The binder covers a mostly helical surface of a bacterial SCP2 domain-containing protein, where aromatic and small nonpolar side chains lie among charged ones, beside a short strand and its loops. The structures and binding effects described here may be plausible, but all are computed and none is measured.

The target's sequence: MKLSFLLFVLFLKLSRAARTHTAFKNYIGTVQLRILIKTADNRWGRVFIFDQGRVLSKSGADHPFDAALVWSDPNTAFKVMLAGTDEATFAAAAGGKVKVEGMAYYIQWFNDAVKLIM

The starting design, a 93-residue minibinder: MTKKEREALELYILLTKEAEKFEPNLLKIGRKFIKKEGYVNKEIEERLYSYLQFVLAKHFFNVIKRKNPPVDAEVFDFVVDKYVRKAIKKVLS

Computed backbone of the complex, before any changes:
Amino acid sequence: MKLSFLLFVLFLKLSRAARTHTAFKNYIGTVQLRILIKTADNRWGRVFIFDQGRVLSKSGADHPFDAALVWSDPNTAFKVMLAGTDEATFAAAAGGKVKVEGMAYYIQWFNDAVKLIM
Amino acid sequence: MTKKEREALELYILLTKEAEKFEPNLLKIGRKFIKKEGYVNKEIEERLYSYLQFVLAKHFFNVIKRKNPPVDAEVFDFVVDKYVRKAIKKVLS
């Protein structure tokens, strides 16, 4: 519930920035990537789709992706993502609470994109 | 195409090529080092892998952003060993 709302709000901010935020528009350029954020049980998720200057998304965990950020549970995902620091994310990884499926470089690219609009 | 749009595209292409070239090799080296430590607990091993994947990705992403594409494979073992030792401290502390 809280995670789904956070991911939806993040989508709205990213989609708006793709239209109005000069530095963000320049950063995402014409990139085509699919970044999935989900829980390990596949109950919660959202795929963020970067498509040649547009940002789209779909709710749910069952989507194709180039990289996925996989959280052990929705409360941890909400708490760590709301904190918004690399330190919190790395601590979660060390604690077994988050992992990456696919290419972790794409997760870092996504994190830097989000930082431009925070 | 503006200059900034061209620069963003070039960075994306470079990151894609470097990630496809180096990330699998870096993780292979890291898994070898972690297996040499001899942990029997799969949960600890998976936590080490996860932490390592995040910190290596951040490190290499930042290196690529600041410099010409890296070419020296000999440096990879040193960097991976450094981050494996950090992962061990963080996970087992």
């Amino acid at each position: 519930m809280k995670l789904s709302f956070l991911l939806f709000v993040l989508f709205l901010k990213l989609s708006r920035a793709a239209r109005t935020h000069t530095a963000f528009k320049n950063y995402i350029g014409t990139v085509q990537l699919r970044i999935l954020i989900k829980t390990a049980d596949n109950r919660w998720g959202r795929v963020f789709i970067f498509d040649q200057g547009r940002v789209l998304s779909k709710s749910g965990a069952d989507h194709p992706f180039d990289a996925a950020l996989v959280w052990s549970d929705p409360n941890t995902a909400f708490k760590v993502m709301l904190a918004g620091t690399d330190e919190a994310t790395f601590a979660a990884a060390a604690g077994g609470k988050v992992k990456v499926e696919g290419m972790a470089y794409y997760i870092q690219w996504f994190n830097d994109a989000v930082k431009l609009i925070m | 195409m503006t200059k900034k749009e061209r620069e963003a595209l070039e960075l994306y292409i470079l990151l894609t090529k470097e990630a496809e070239k180096f990330e699998p090799n870096l993780l292979k080296i890291g898994r070898k080092f972690i297996k040499k430590e001899g942990y029997v607990n799969k949960e600890i091993e998976e936590r080490l892998y996860s932490y390592l994947q995040f910190v290596l990705a951040k490190h290499f992403f930042n290196v690529i952003k600041r410099k010409n594409p890296p070419v020296d494979a000999e440096v990879f073992d040193f960097v991976v060993d450094k981050y494996v030792r950090k992962a061990i401290k963080k996970v087992l502390s």

Each variant is compared with the working design, the best so far. Edits are always in the binder, and the residues they touch belong to the target.

## Positions 12, 19 and 91

What do Tyr12Leu, Ala19Ile and Val91Ile do? Tyr12 touches target Val31 and Leu33 and hydrogen-bonds to the Gln32 backbone, Ala19 meets Tyr105, and Val91 meets Ala94.

Computed binding goes down sharply. Leu12 lies against Tyr105 instead, Ile19 has no steady partner, and Ile91 keeps Ala94. Binder Glu23 also loses its backbone bond to Ala104, so the first helix probably sits less well.

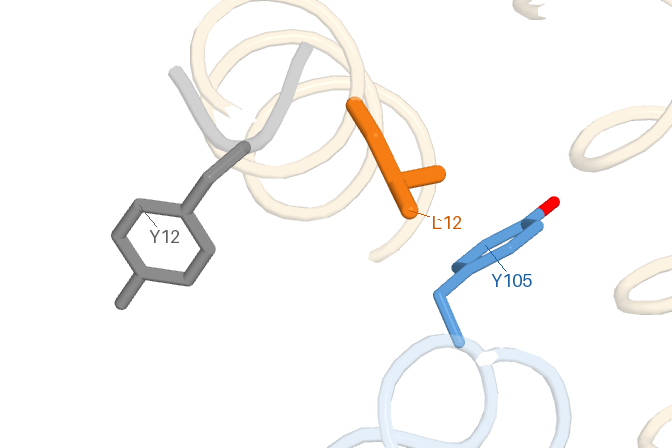
Tyr12Leu near target Tyr105, with the old binder overlaid on the new pose; old side chains are gray, new ones orange and target residues blue. Here and below, any dashes link polar atoms that lie close in one sampled model; the discussion ignores those that don't recur across predictions.

## Positions 23 and 90

How do Glu23Gly and Lys90Phe fare? Glu23 touches target Met103 and hydrogen-bonds to the backbone of Ala104 and Tyr105, while Lys90 rests on Ala91 and Ala94.

The pair is predicted to impair binding. Gly23 makes no lasting contact and Phe90 only grazes Ala94. Glycine has no side chain to accept hydrogen bonds and tends to weaken helices, which may contribute.

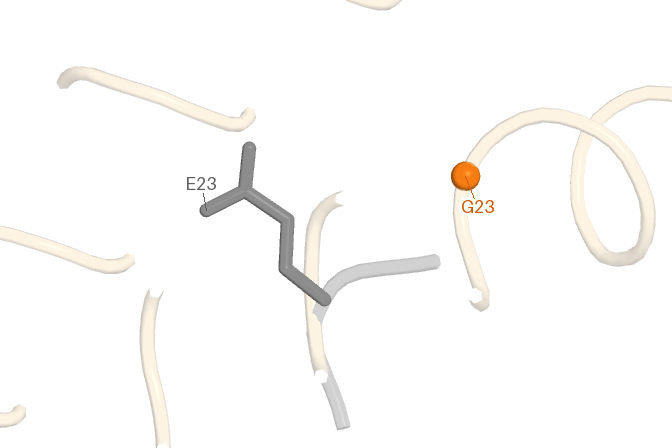
Glu23Gly, with the old binder overlaid on the new pose and no target residue near enough to draw.

## Positions 19 and 61

What follows from Ala19Met and Phe61Val? Ala19 touches target Tyr105, and Phe61 spans Tyr105, Gln108, Trp109 and Asp112.

This variant is inferior by the score. Met19 finds no stable partner, and Val61 reaches only Tyr105 and Gln108. Valine seems too short to cover this aromatic patch, though either edit could be responsible.

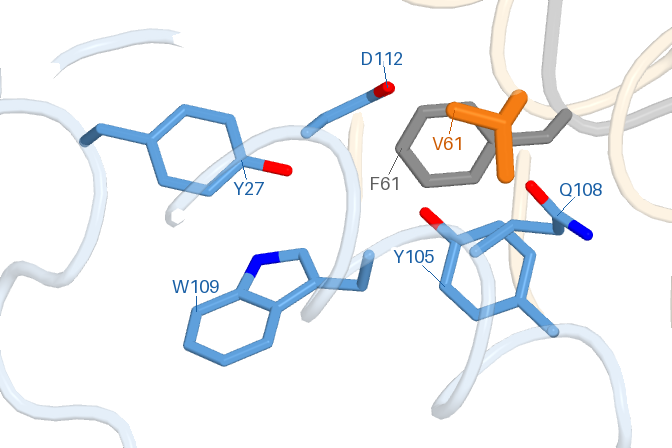
Phe61Val with target Tyr105, Gln108, Trp109 and Asp112.

## Positions 5, 9 and 25

What about Glu5Gln, Leu9Met and Asn25Glu? Glu5 brushes target Asn26, Leu9 brushes Thr30, and Asn25 has no steady contact.

The set is predicted to improve binding, and all three edits enter the working design. Gln5 settles against Asn26 and Met9 against Thr30 and Val31, while Glu25 stays unengaged. Binder Tyr12 gains Trp109 but loses its bond to Gln32. Closer packing along the first helix is a plausible cause.

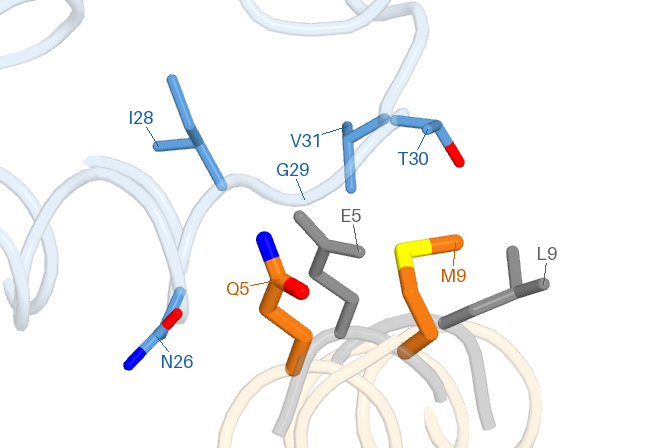
Leu9Met and Glu5Gln with target Asn26, Thr30 and Val31.

## Positions 4, 23 and 58

What happens with Lys4Gln, Glu23Val and Lys58Gln? Lys4 touches target Asn26, and Glu23 binds the backbone around Ala104. Lys58 lies on Phe90 and Gln108 and forms a salt bridge with Asp86.

They are predicted to be very harmful. The pose shifts, Gln4 and Val23 have no steady contacts, and Gln58 replaces the salt bridge with a hydrogen bond. Losing a charge pair and the backbone bonds together probably loosens the fit.

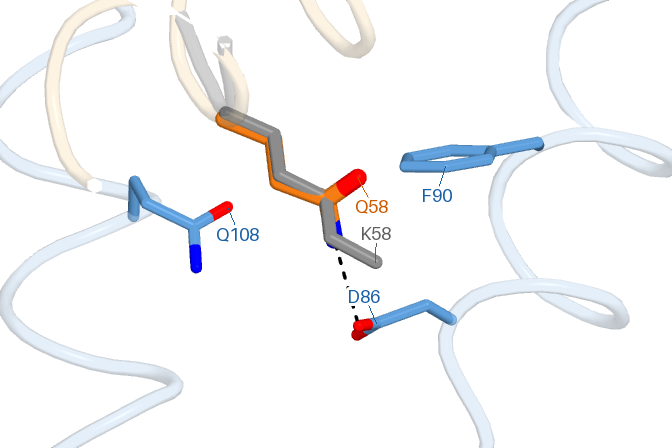
Lys58Gln with target Asp86, Phe90 and Gln108.

## Positions 5, 15 and 18

Do Gln5Arg, Leu15Phe and Glu18Tyr matter? Gln5 touches target Asn26, Leu15 touches Tyr105, and Glu18 has no regular partner.

They are predicted to be harmless, but the working design stands. Arg5 adds a hydrogen bond to the Gly29 backbone, Phe15 keeps Tyr105, and Tyr18 skims it. Binder Lys4 loses Asn26, so small gains and losses may cancel.

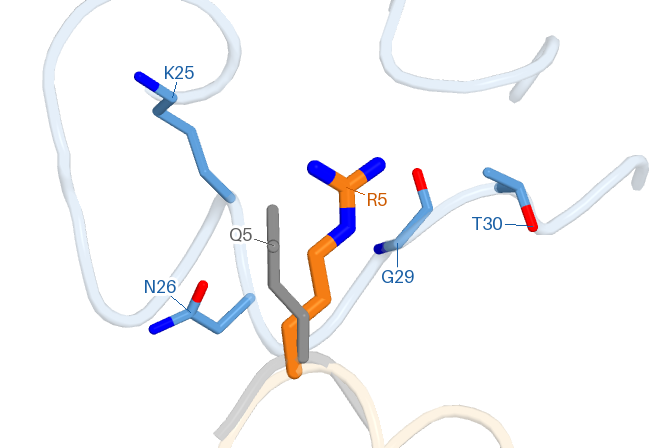
Gln5Arg with target Asn26, Gly29 and Thr30.

## Positions 4, 23 and 54

What comes of Lys4Arg, Glu23Pro and Phe54Tyr? Lys4 meets target Asn26, and Glu23 the backbone around Ala104. Phe54 sits in a largely nonpolar pocket of Leu69, Thr89, Phe90, Ala93, Val98, Lys99 and Val100.

Computed binding goes far down, and the binder cannot be placed reliably. Proline may disrupt the first helix, or the tyrosine hydroxyl may suit the pocket poorly.

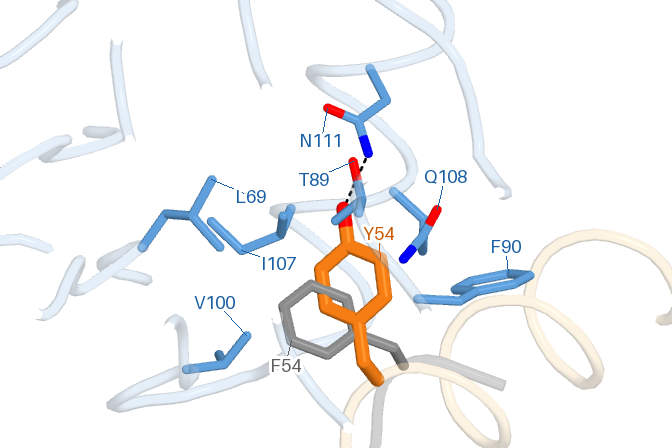
Phe54Tyr with target Leu69, Thr89, Phe90 and Val100.

## Positions 13 and 50

What do Ile13Glu and Ser50Asp bring? Ile13 has no steady target contact, and Ser50 hydrogen-bonds to the backbone of target Val98.

They are predicted to improve binding greatly, and both join the working design. Asp50 lies against Lys99, Glu13 has no partner, and the pose shifts. The start of the first helix leaves Asn26 and Tyr27, while binder Phe33 gains Ala94, Ala57 gains Gln108, and Lys58 forms a salt bridge with Asp112. In this pose the third helix covers target Met103 through Tyr106.

An acid beside Lys99 makes electrostatic sense, and the new seating may matter more, but neither edit can be credited alone.

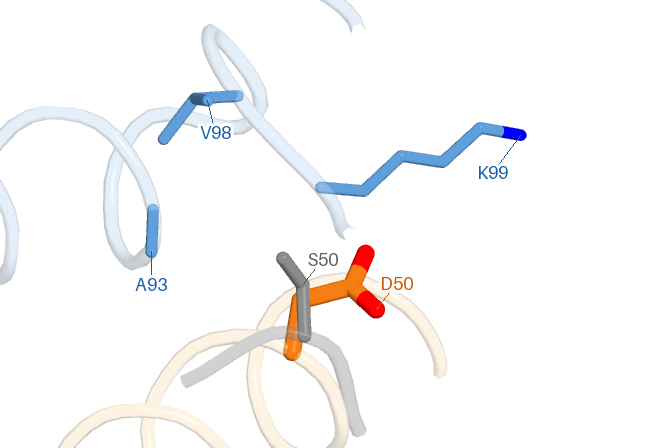
Ser50Asp with target Ala93, Val98 and Lys99.

## Positions 6, 25 and 34

What is the effect of Arg6Lys, Glu25Lys and Ile34Met, where none of the old residues steadily touches the target?

The variant is far inferior by the score. The new residues make no steady contact either, yet the pose moves, parting binder Phe33 from Ala94 and Ala57 from Gln108. Direct contacts do not explain why; the binder's charge or internal packing might.

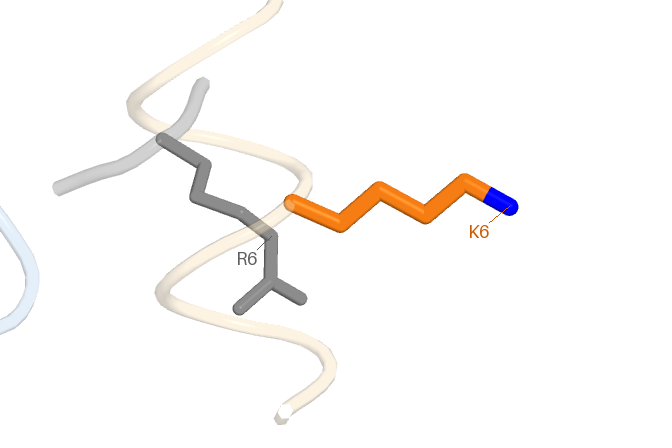
Arg6Lys, with the old binder overlaid on the new pose and no target residue close enough to show.

## Positions 50, 61 and 77

How do Asp50Leu, Phe61Lys and Asp77Gln compare? Asp50 touches target Lys99, and Phe61 covers the Tyr105 and Trp109 patch. Asp77 touches Met103 and hydrogen-bonds to the backbone of Ala104 and Tyr105.

They are predicted to impair binding severely. Leu50 touches Ala93, Lys99 and Val100. Lys61 forms a salt bridge with Asp112 but leaves both aromatics, and Gln77 loses the Ala104 bond. Binder Phe54 also loses part of its pocket. The new contacts apparently cannot repay these losses.

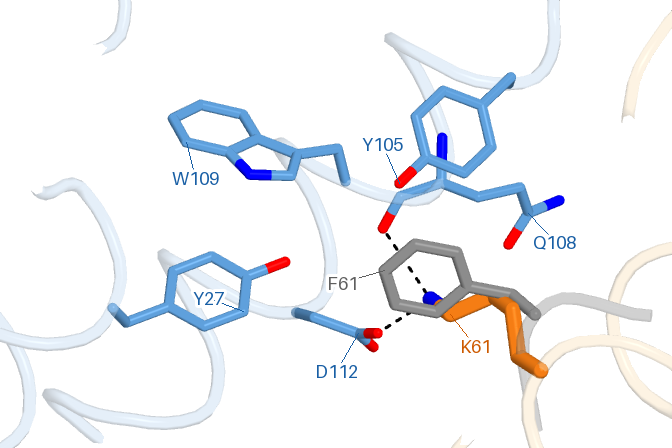
Phe61Lys with target Tyr105, Gln108, Trp109 and Asp112.

## Positions 47 and 61

And Arg47Trp with Phe61Arg? Arg47 hydrogen-bonds to the backbone of target Ala94 and lies over Gly95 and Gly96, while Phe61 covers the aromatic patch.

Computed binding goes down. Trp47 keeps its neighbors but lacks the hydrogen bond. Arg61 bonds to Tyr27 and Tyr105 and pairs with Asp112, yet loses Trp109, and binder Lys58 loses its own bridge to Asp112. Arginine may simply take over a partner that was already served.

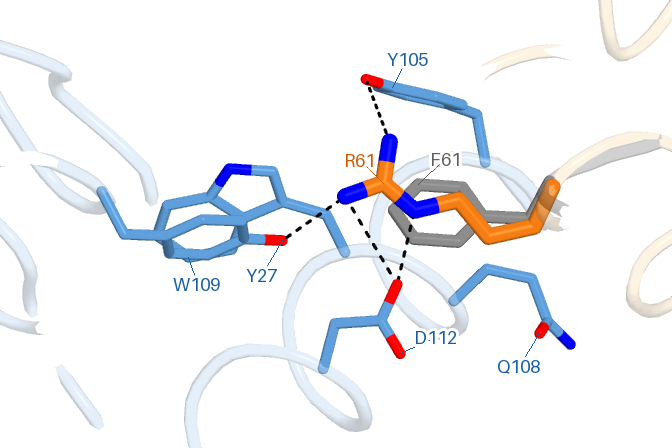
Phe61Arg with target Tyr27, Tyr105, Trp109 and Asp112.

## Positions 13, 44 and 50

Where do Glu13Lys, Ile44Val and Asp50Ser lead? Of the old residues, only Asp50 steadily touches the target, at Lys99.

The combination is predicted to be very harmful. Ser50 regains its bond to Val98, while Lys13 and Val44 stay unengaged. The first helix returns to Asn26 and Tyr27, and binder Lys58 leaves Asp112. This reversal suggests that an acid at 13, 50 or both supports the newer pose.

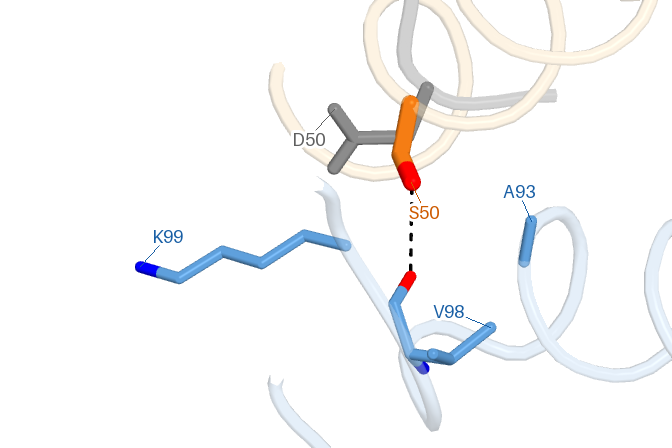
Asp50Ser with target Ala93, Val98 and Lys99.

## Positions 51, 54 and 73

What do Tyr51Ile, Phe54Leu and Ala73Tyr change? Tyr51 rests on target Phe90, Ala93 and Ala94, Phe54 fills the pocket, and Ala73 touches Tyr105 and Tyr106.

Computed binding goes down steeply. Ile51 keeps the same partners, Leu54 reaches only Phe90 and Val100, and Tyr73 has no steady contact. The pose shifts, perhaps because tyrosine cannot fit where alanine did.

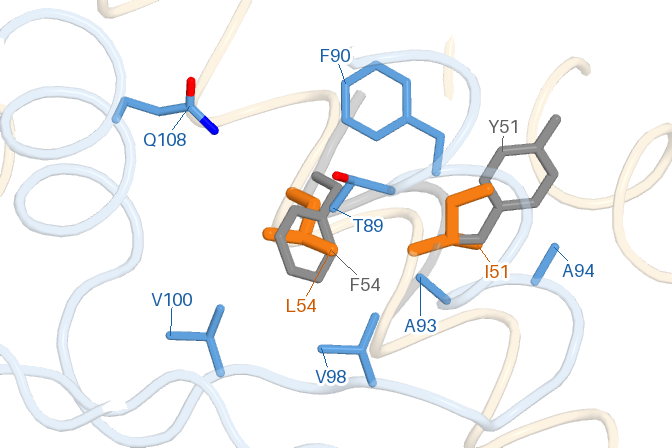
Phe54Leu and Tyr51Ile with target Phe90, Ala93, Ala94 and Val100.

## Positions 33 and 54

What if Phe54Leu comes with Phe33Leu instead? Phe54 occupies the pocket, and Phe33 touches target Ala94.

The variant is about level by the score and is not kept. Leu33 holds Ala94, Leu54 again meets only Phe90 and Val100, and binder Gln53 gains Ala104. A smaller nonpolar residue thus seems tolerable at 54, which points to Tyr51Ile or Ala73Tyr in the previous loss.

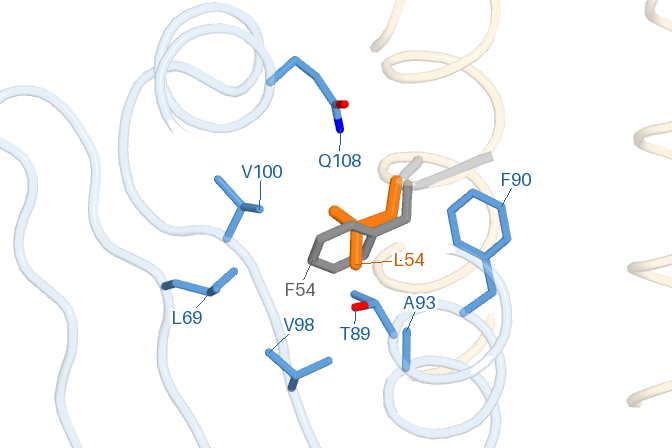
Phe54Leu with target Leu69, Phe90, Val98 and Val100.

## Positions 54, 55 and 76

How does the design respond to Phe54Asn, Val55Ile and Phe76Ser? Phe54 sits in the pocket, Val55 touches target Phe90, and Phe76 touches Tyr105.

The edits are predicted to impair binding heavily, and no dependable pose emerges. Two aromatic residues become small and polar, probably leaving nonpolar target surface poorly covered.

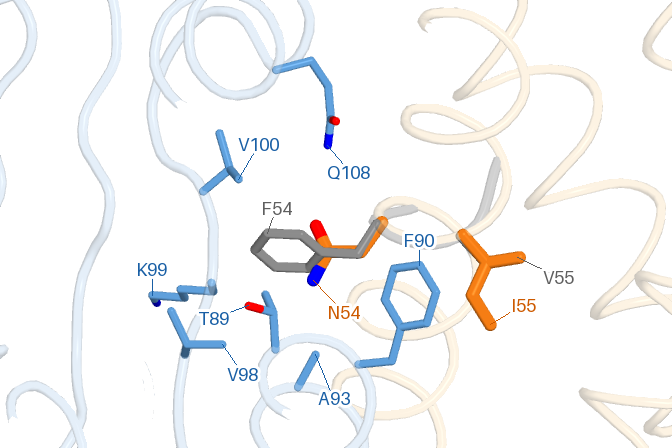
Phe54Asn and Val55Ile, overlaid on the earlier design's pose, with target Thr89, Phe90 and Val100.

## Positions 47, 55 and 74

What results from Arg47Gln, Val55Ser and Glu74Gly? Arg47 bonds to the backbone of target Ala94, Val55 touches Phe90, and Glu74 touches Met103.

This variant is much inferior by the score. Gln47 keeps Gly95 and Gly96 without the hydrogen bond, while Ser55 and Gly74 hardly reach their partners. Shortening all three side chains likely adds up several losses.

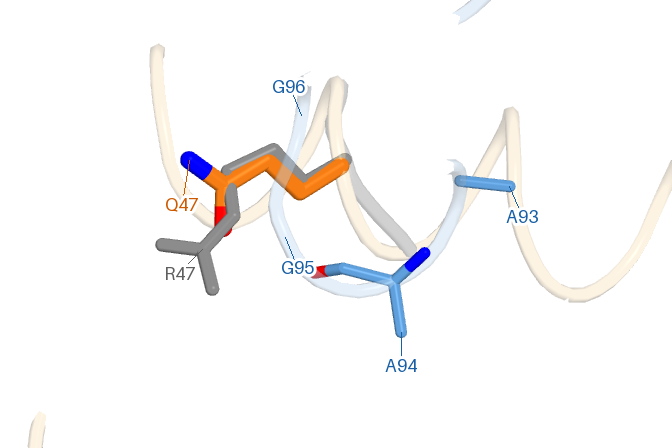
Arg47Gln with target Ala94, Gly95 and Gly96.

## Positions 33, 54 and 76

What about Phe33Glu, Phe54Trp and Phe76Leu? These phenylalanines touch target Ala94, the pocket and Tyr105, respectively.

They are predicted to be highly harmful, leaving the binder's placement uncertain. Tryptophan may overfill the pocket, and glutamate is a poor match for alanine, but the effects cannot be separated.

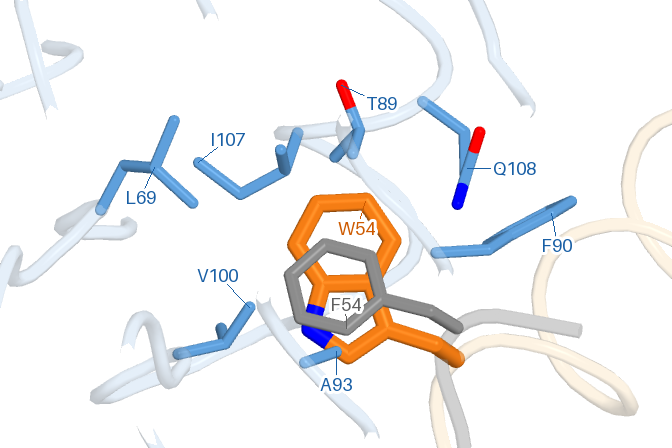
Phe54Trp with target Leu69, Thr89, Phe90 and Val100.

## Positions 57 and 74

What do Ala57Val and Glu74Ala do? Ala57 lies against target Gln108, and Glu74 against Met103.

The pair is predicted to impair binding. Val57 meets Ala104 instead, Ala74 loses contact, and the first helix shifts back toward Asn26 as binder Lys58 leaves Asp112. A branched side chain may crowd the close approach at 57.

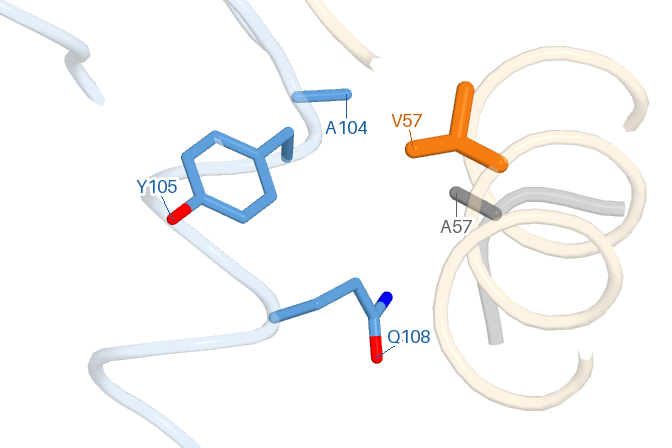
Ala57Val with target Ala104, Tyr105 and Gln108.

## Positions 50 and 73

How do Asp50Glu and Ala73Val fare? Asp50 touches target Lys99, and Ala73 touches Tyr105 and Tyr106.

Computed binding is essentially unchanged, so the working design stays. Glu50 keeps Lys99 and adds a bond to the Val100 backbone. Val73 gains Met103 as binder Glu74 loses it. Retaining an acid at 50 and a compact residue at 73 apparently preserves the fit.

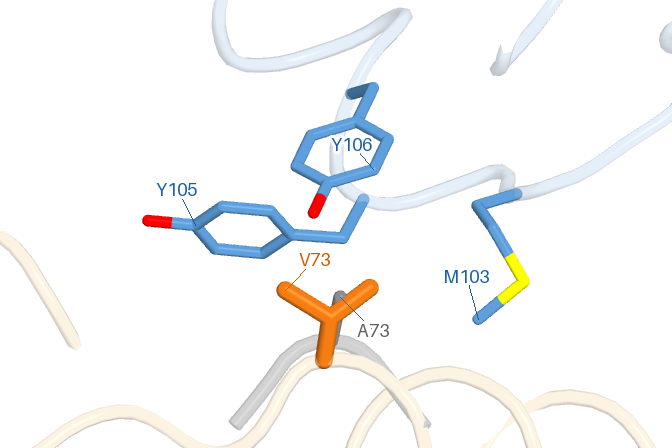
Ala73Val with target Met103, Tyr105 and Tyr106.

## The resulting design

The best design carries Glu5Gln, Leu9Met, Ile13Glu, Asn25Glu and Ser50Asp. It is far superior to the start by the score, with a confidently predicted interface.

Its sequence: MTKKQREAMELYELLTKEAEKFEPELLKIGRKFIKKEGYVNKEIEERLYDYLQFVLAKHFFNVIKRKNPPVDAEVFDFVVDKYVRKAIKKVLS

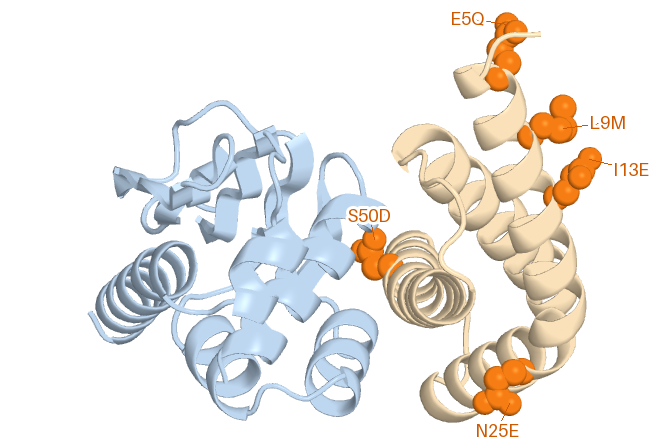
The final complex, with the target pale blue, the binder pale orange and side chains that differ from the start as orange spheres.

## What the target wants

The predictions favor an interface centered on the binder's second helix, although grouped edits leave individual preferences uncertain. Position 54 wants phenylalanine or leucine in the pocket by target Phe90 and Val100, flanked by binder Tyr51 and Val55. Binder Phe61 suits target Tyr105 and Trp109, and a small Ala57 fits against Gln108.

Around this core, they favor binder Lys58 paired with target Asp86 and Asp112, Arg47 bonded to the Ala94 backbone, and an acid at 50 beside Lys99. On the third helix, they favor a compact residue at 73, Phe76 against target Tyr105, and Asp77 bonded to the backbone of Ala104 and Tyr105.

They argue against polar or oversized residues at 54, short or charged replacements at 61, and extra bulk at 57. Changes away from the interface also need care, since variants with lysine in place of binder Glu13 or Glu25 shift the pose and are predicted to bind far more weakly.